The target is an acyl-CoA thioesterase from Bacteroidota, and the sequence shown may be one domain of it.

Target: MDQFASQGIGPILFREELIYHREVRLDEYVSVKIVLTKFNLANARFSFRHDVYKEDDVKAATVNVDGAWLDIKARKLVNIPEEWYVFMQHVPKADDYEEFDAL

Starting nanobody, numbered sequentially along the chain: QVQLQESGGGLVQAGGSLRLSCAASAAILSNFVVGWYRQAPGKERAAAAAANNEGGTSAADSVKGRFTISRDNAKNTVYLQMNSLKPEDTAVYYCAAMDLLDPWGPYWGQGTQVTVSS

Folding the sequences together gives this model.
Amino acid sequence: MDQFASQGIGPILFREELIYHREVRLDEYVSVKIVLTKFNLANARFSFRHDVYKEDDVKAATVNVDGAWLDIKARKLVNIPEEWYVFMQHVPKADDYEEFDAL
Amino acid sequence: QVQLQESGGGLVQAGGSLRLSCAASAAILSNFVVGWYRQAPGKERAAAAAANNEGGTSAADSVKGRFTISRDNAKNTVYLQMNSLKPEDTAVYYCAAMDLLDPWGPYWGQGTQVTVSS
Repeated sequence: MDQFASQGIGPILFREELIYHREVRLDEYVSVKIVLTKFNLANARFSFRHDVYKEDDVKAATVNVDGAWLDIKARKLVNIPEEWYVFMQHVPKADDYEEFDAL
Repeated sequence: QVQLQESGGGLVQAGGSLRLSCAASAAILSNFVVGWYRQAPGKERAAAAAANNEGGTSAADSVKGRFTISRDNAKNTVYLQMNSLKPEDTAVYYCAAMDLLDPWGPYWGQGTQVTVSS
């Protein structure tokens, strides 16, 4: 069953960094841009950047996260299945994106 | 839980067209990478087309120019337009989506059969 693969593997974050650049009031509209900043092909470790923008393209906040995938039953970090790499290939990349292939 | 439901499969003659639909529930796909995969008899499931959340799309070489992935965020639906169908396009087609904000791995639909007769 194709649903089997997604049920056994989930993300775990090692680091989350929130950086405020500008005030965002409660009633403001914001948009979020998400890009991959690092990816290791050998173990599927990842880093994402979320940039939060106010109107007029003003960056208000940045959230950086680092993580990996966990086999939930075994409680071990694992590589992702090969068919998931198509999704990672299509994640938008940062201008400073770094790709590794090494343990 | 995000649920994906495919529709639009069926029997079609070579040279014909079909449009597959994938409706999502329990989540909004606007920040997902989405894709269509297919599995022909006796073969491994392989990506046919994919789209990111910023308008980037791709298609496998075997279907490039014939298959187009698109999405309608207002309907929370992903489409695969398949033109100039060939018998080798016969497969079960699966919709898949991965949440960029919470990457628990891709969610998969149950699949829809497409059969192309010669």

Every structure and ranking here is a computer prediction, estimated from modelled interfaces, and no binding has been measured.

## Candidate 1: P106K

Q: The starting design is the first parent, the name used here for the best-ranked design so far. Its Pro106, in CDR3, packs against the target's Trp84 and Phe87. What happens if a swap puts lysine there?

A: The candidate ranks far worse, so the parent stays. The model gives no reliable placement for Lys106. A likely reason is that a charged side chain is a poor replacement for a compact nonpolar one beside two aromatic residues.

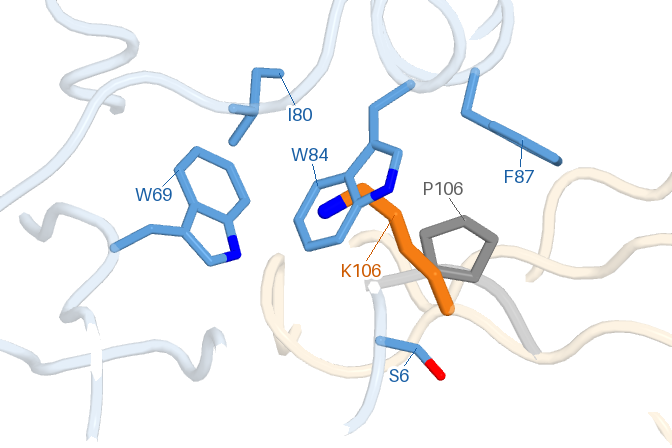
P106K laid onto the parent's pose, with the old side chain in gray, the new one in orange and target residues, including Trp84 and Phe87, in blue. These views use one predicted model apiece and draw its polar contacts as dashes; some don't hold up in repeat predictions, and the text doesn't count them.

## Candidate 2: V33K

Q: Val33, in CDR1, rests against the target's Phe87, His90 and Val91. Can lysine take over?

A: It ranks far worse, and the parent is unchanged. Lys33 has no dependable modelled position. The swap probably costs nonpolar contact and places a positive charge in a largely greasy spot.

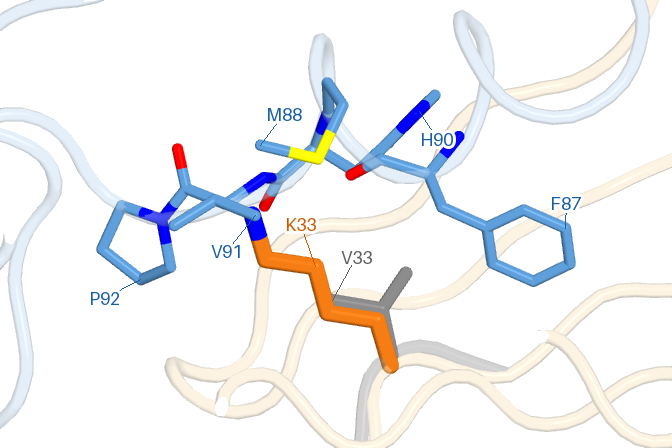
V33K laid onto the parent's pose, near the target's Phe87, His90 and Val91.

## Candidate 3: N53L

Q: Asn53, in CDR2, only grazes the target's Pro92. Would a greasy leucine make more of this position?

A: No: this one ranks worse, and the parent carries on. Leu53 is not placed with confidence, so no new contact can be claimed for it. With so little contact to begin with, the interface doesn't explain the drop.

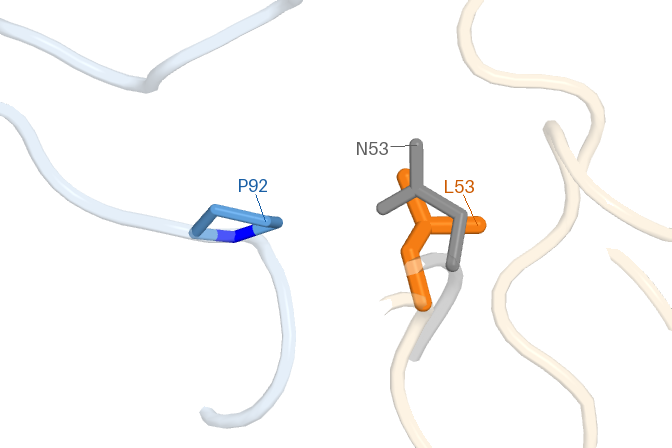
N53L beside the target's Pro92.

## Candidate 4: V33N

Q: Back to Val33 and its neighbors Phe87, His90 and Val91 on the target. Asparagine is closer to valine in size than lysine is, and it is uncharged. Is that enough?

A: Again the ranking is far worse, and the parent holds. The model is unsure where Asn33 sits. Since both lysine and asparagine fail here, polarity itself, with or without charge, seems to be the problem.

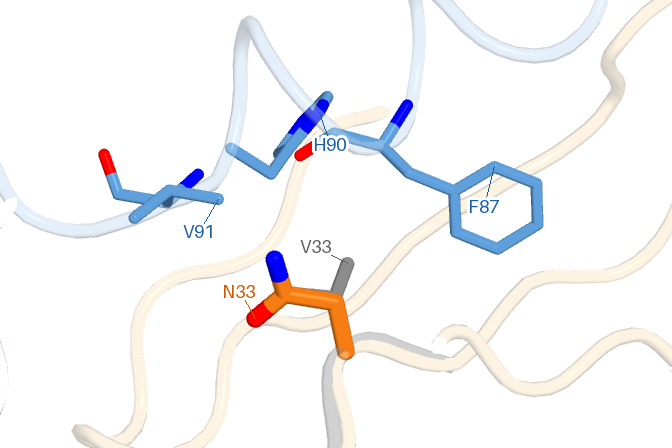
V33N laid onto the parent's pose, with the target's Phe87, His90 and Val91.

## Candidate 5: L101V

Q: Leu101, in CDR3, packs on the target's Ile34. What does trimming it to valine do?

A: Very little. The candidate ranks about the same, which is not enough to replace the parent. Val101 still packs on Ile34, and a smaller nonpolar side chain apparently serves about as well.

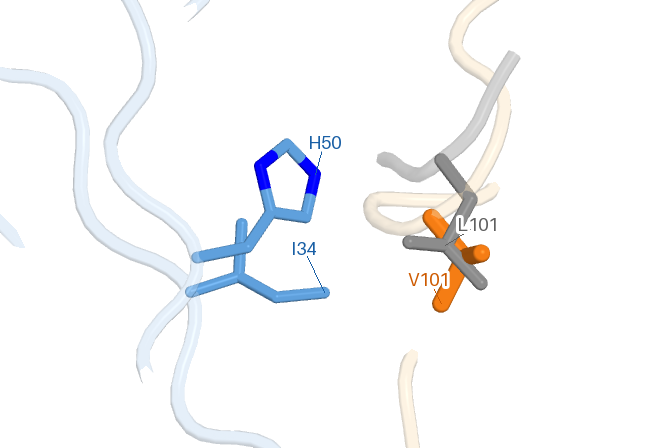
L101V near the target's Ile34 and His50.

## Candidate 6: N52Q with A96E

Q: Two swaps arrive together. In CDR2, the side chain of Asn52 hydrogen-bonds to the backbone of the target's His90 and packs on that residue; in CDR3, Ala96 packs on the target's Phe87. How does the pair N52Q and A96E fare?

A: It ranks far worse, leaving the parent in place. Neither new side chain has a trustworthy position. Glutamate brings charge to a nonpolar contact, while glutamine is longer than asparagine; either could hurt, and this test cannot separate them.

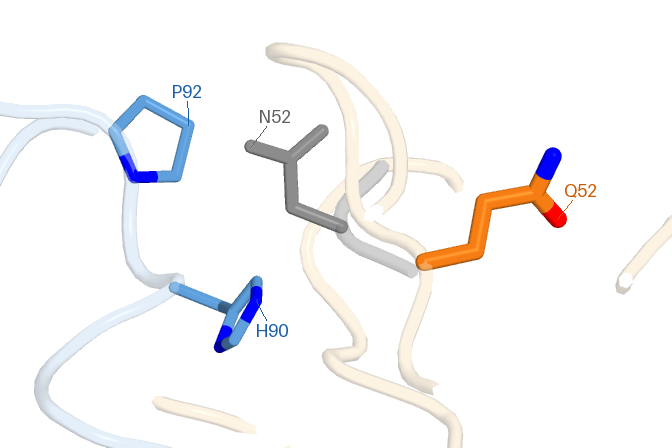
N52Q laid onto the parent's pose, near the target's His90 and Pro92.

## Candidate 7: P106L

Q: Pro106 sits against the target's Trp84 and Phe87. If lysine's charge was the trouble there, does nonpolar leucine solve it?

A: Not fully. P106L ranks worse, though not far worse as lysine did, and the parent remains. Leu106 is not confidently placed. Nonpolar character alone doesn't seem to be enough; proline's compact, rigid shape may matter too.

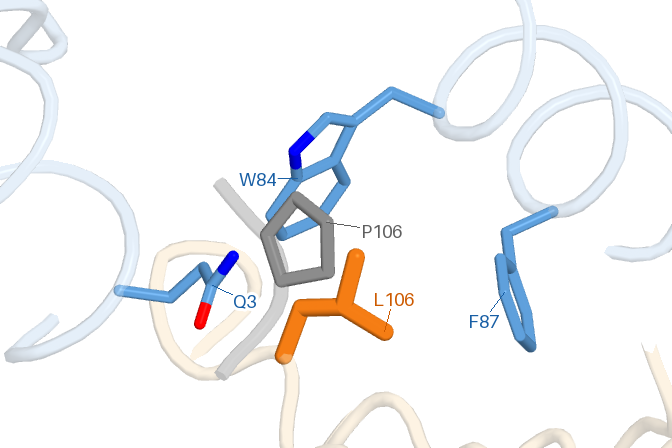
P106L near the target's Trp84 and Phe87.

## Candidate 8: N52S with P106L

Q: Now P106L returns with a partner, N52S. Asn52 bonds through its side chain to the backbone of the target's His90, and Pro106 packs on Trp84 and Phe87. Can the smaller, still polar serine offset the leucine?

A: The pair ranks worse, and the parent stands. Both new side chains lack a clear pose. Because P106L also ranks worse by itself, the result says little about serine.

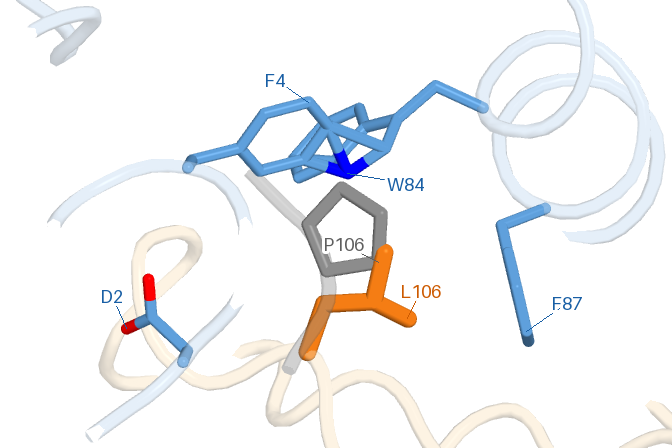
P106L, from the paired candidate, near the target's Trp84 and Phe87.

## Candidate 9: N52M

Q: Here Asn52 is changed alone. What if methionine replaces the residue that both hydrogen-bonds to the backbone of the target's His90 and packs on it?

A: This candidate ranks worse, so the parent is kept. Met52 has no well-defined placement. Methionine lacks asparagine's polar amide, and losing that hydrogen bond is a plausible cause.

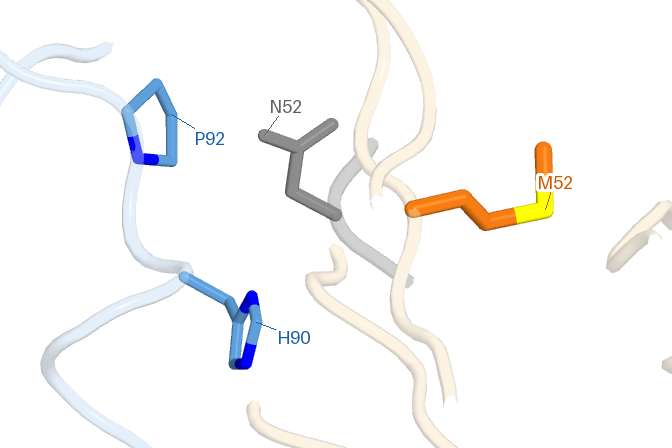
N52M near the target's His90 and Pro92.

## Candidate 10: P106Y

Q: One more swap at Pro106, beside the target's Trp84 and Phe87: would an aromatic tyrosine suit these aromatic neighbors?

A: It ranks worse, and the parent survives. Tyr106 isn't settled in the model. Lysine, leucine and tyrosine differ in charge and aromaticity, but all are larger and more flexible than proline, so the site may have little room for them.

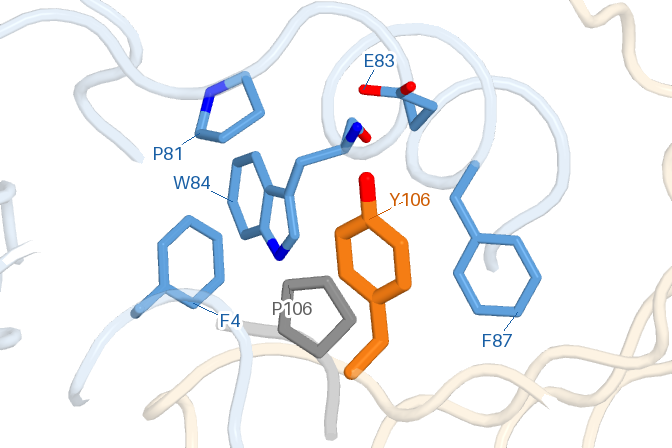
P106Y near the target's Trp84, Phe87 and Glu83.

## Candidate 11: S58Y with P103L

Q: In CDR2, Ser58 hydrogen-bonds to the target's His90 and packs on it. In CDR3, Pro103 packs on the target's Trp69. What do S58Y and P103L do together?

A: The pair ranks better and becomes the new parent. Tyr58 packs on Val86 and His90, while Leu103 reaches Pro11, Phe46, Phe48 and Trp69. Val33, Ala50 and Asn52 each lose packing on His90. The added nonpolar contact probably outweighs those losses, but the swaps' shares are unknown.

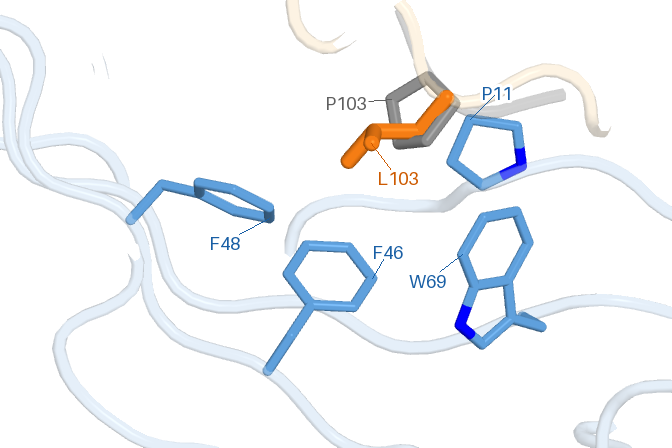
P103L among the target's Pro11, Phe46, Phe48 and Trp69.

## Candidate 12: N31S

Q: With Tyr58 and Leu103 in the parent, attention turns to Asn31 in CDR1, which packs on the target's Ile34. Does shrinking it to serine matter?

A: Hardly: the candidate ranks about the same, and the parent stays. Ser31 keeps no lasting contact with the target, while the binder's Arg45 gains packing on Glu83. The contact from Asn31 seems to add little.

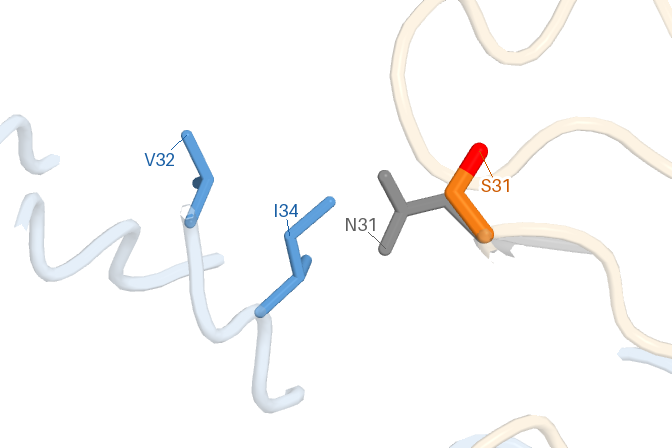
N31S near the target's Val32 and Ile34.

## Candidate 13: D102T

Q: Asp102, in CDR3, makes only marginal contact with the target's Pro11. Is there anything to gain from threonine?

A: There is. D102T ranks better and is carried forward into the new parent. Yet Thr102 touches Pro11 just as lightly, so the contacts don't explain the gain. Removing a negative charge may help, but that is only a guess.

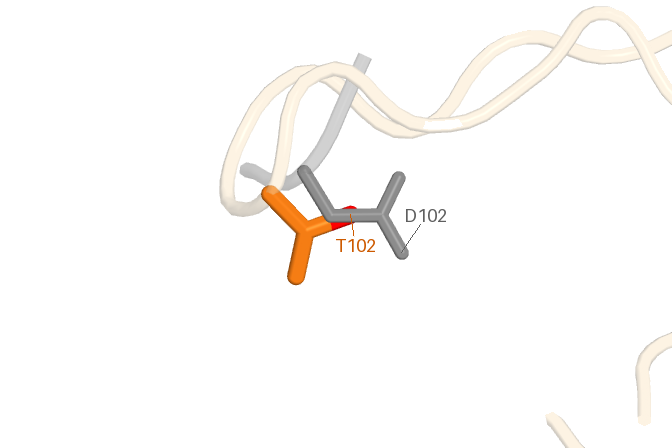
D102T, with no target residue close enough to be drawn.

## Candidate 14: V33I

Q: In the current parent, Val33 packs on the target's Phe87 and Val91. What does isoleucine, one carbon larger and still nonpolar, do?

A: It ranks better, and Ile33 joins the parent. The new side chain packs on Phe87, His90 and Val91, and the binder's Ala50 gains contact with Phe87. Extra nonpolar bulk is the likely benefit, in keeping with the failures of lysine and asparagine.

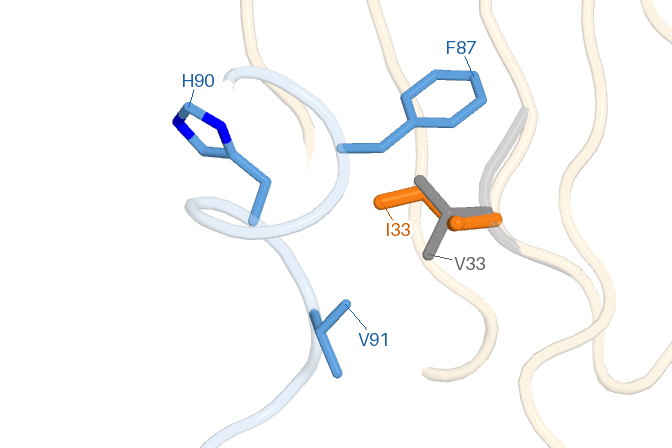
V33I near the target's Phe87, His90 and Val91.

## Candidate 15: N31L with E54D

Q: Asn31 packs on the target's Ile34. Glu54, in CDR2, forms a salt bridge with the target's Lys33 and packs on Pro92. What follows from N31L and E54D together?

A: The candidate ranks far worse, and the parent is retained. Leu31 holds no steady contact, Asp54 merely skims Pro92 without the salt bridge, and Ala50 loses Phe87. Aspartate's shorter side chain may cost the charge pairing, though the blame cannot be divided between the swaps.

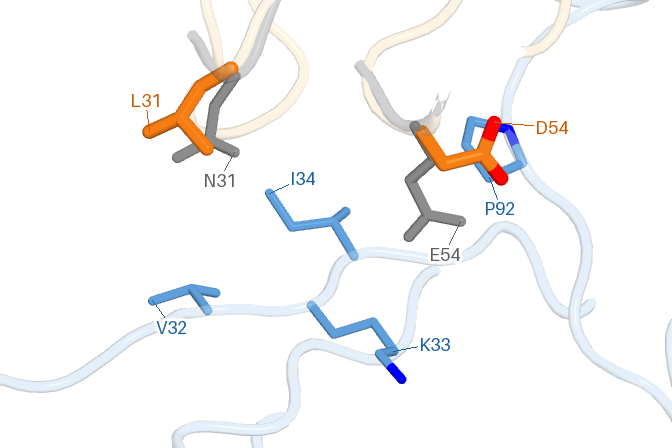
E54D and N31L near the target's Lys33, Ile34 and Pro92.

## Candidate 16: G35H

Q: Gly35, in CDR1, scarcely meets the target's Phe87. Could histidine build a real contact there?

A: It does, packing on Phe87 and His90, yet the candidate ranks far worse and the parent stays. Ala50 gains His90, but Ile33 loses it, Arg45 loses its salt bridge with Glu83, and Ala47 loses Val86. The much bulkier side chain probably disturbs its surroundings.

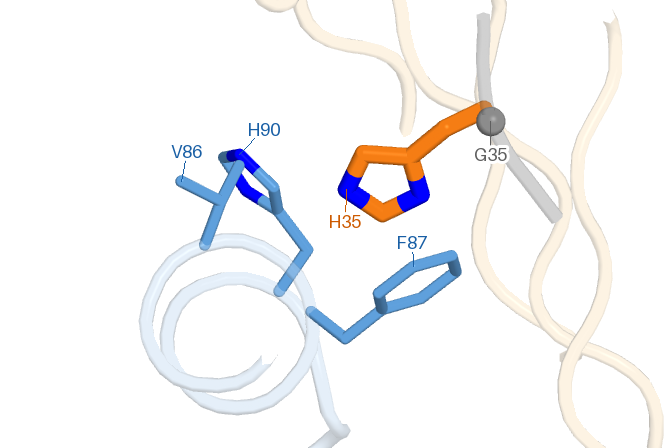
G35H near the target's Val86, Phe87 and His90.

## The final design

The overall best is the parent that V33I produced, carrying V33I, S58Y, D102T and P103L. It ranks far better than the starting design, and its interface is modelled with confidence.

Final nanobody: QVQLQESGGGLVQAGGSLRLSCAASAAILSNFIVGWYRQAPGKERAAAAAANNEGGTYAADSVKGRFTISRDNAKNTVYLQMNSLKPEDTAVYYCAAMDLLTLWGPYWGQGTQVTVSS

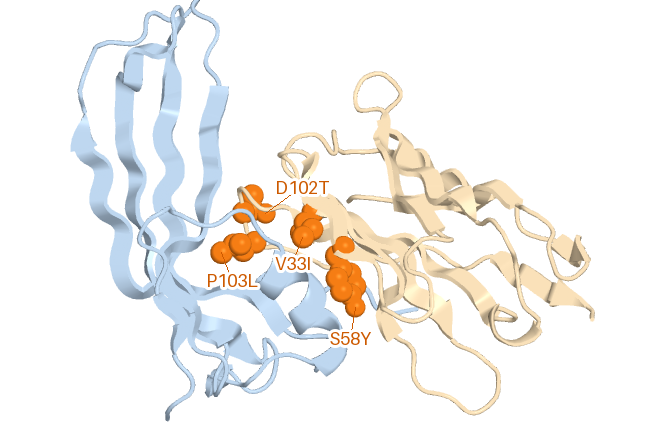
The whole complex, with the target in pale blue, the binder in pale orange and the side chains that differ from the start as orange spheres.

## What this target wants from a binder

The predictions favor a nonpolar residue at position 33, against the target's Phe87, His90 and Val91: isoleucine ranks above valine, while lysine and asparagine fall far behind. They favor keeping Pro106 by Trp84 and Phe87, since a charged, a greasy and an aromatic replacement all rank lower.

Asn52 looks worth keeping for its side-chain hydrogen bond to the backbone of His90. Only methionine tests that position alone; glutamine and serine came with other swaps. Tyr58 and Leu103 are favored as a pair, with leucine meeting a nonpolar patch of Pro11, Phe46 and Phe48.

Glu54, paired with Lys33, is best left alone, although its shortening was tested only alongside N31L. Position 101 accepts leucine or valine against Ile34, and position 31 tolerates serine. Threonine is preferred at 102, for reasons the contacts don't show.

The predictions advise against polar or charged side chains at position 33, leucine at 53 and bulk at Gly35, where new contacts come at the expense of established ones.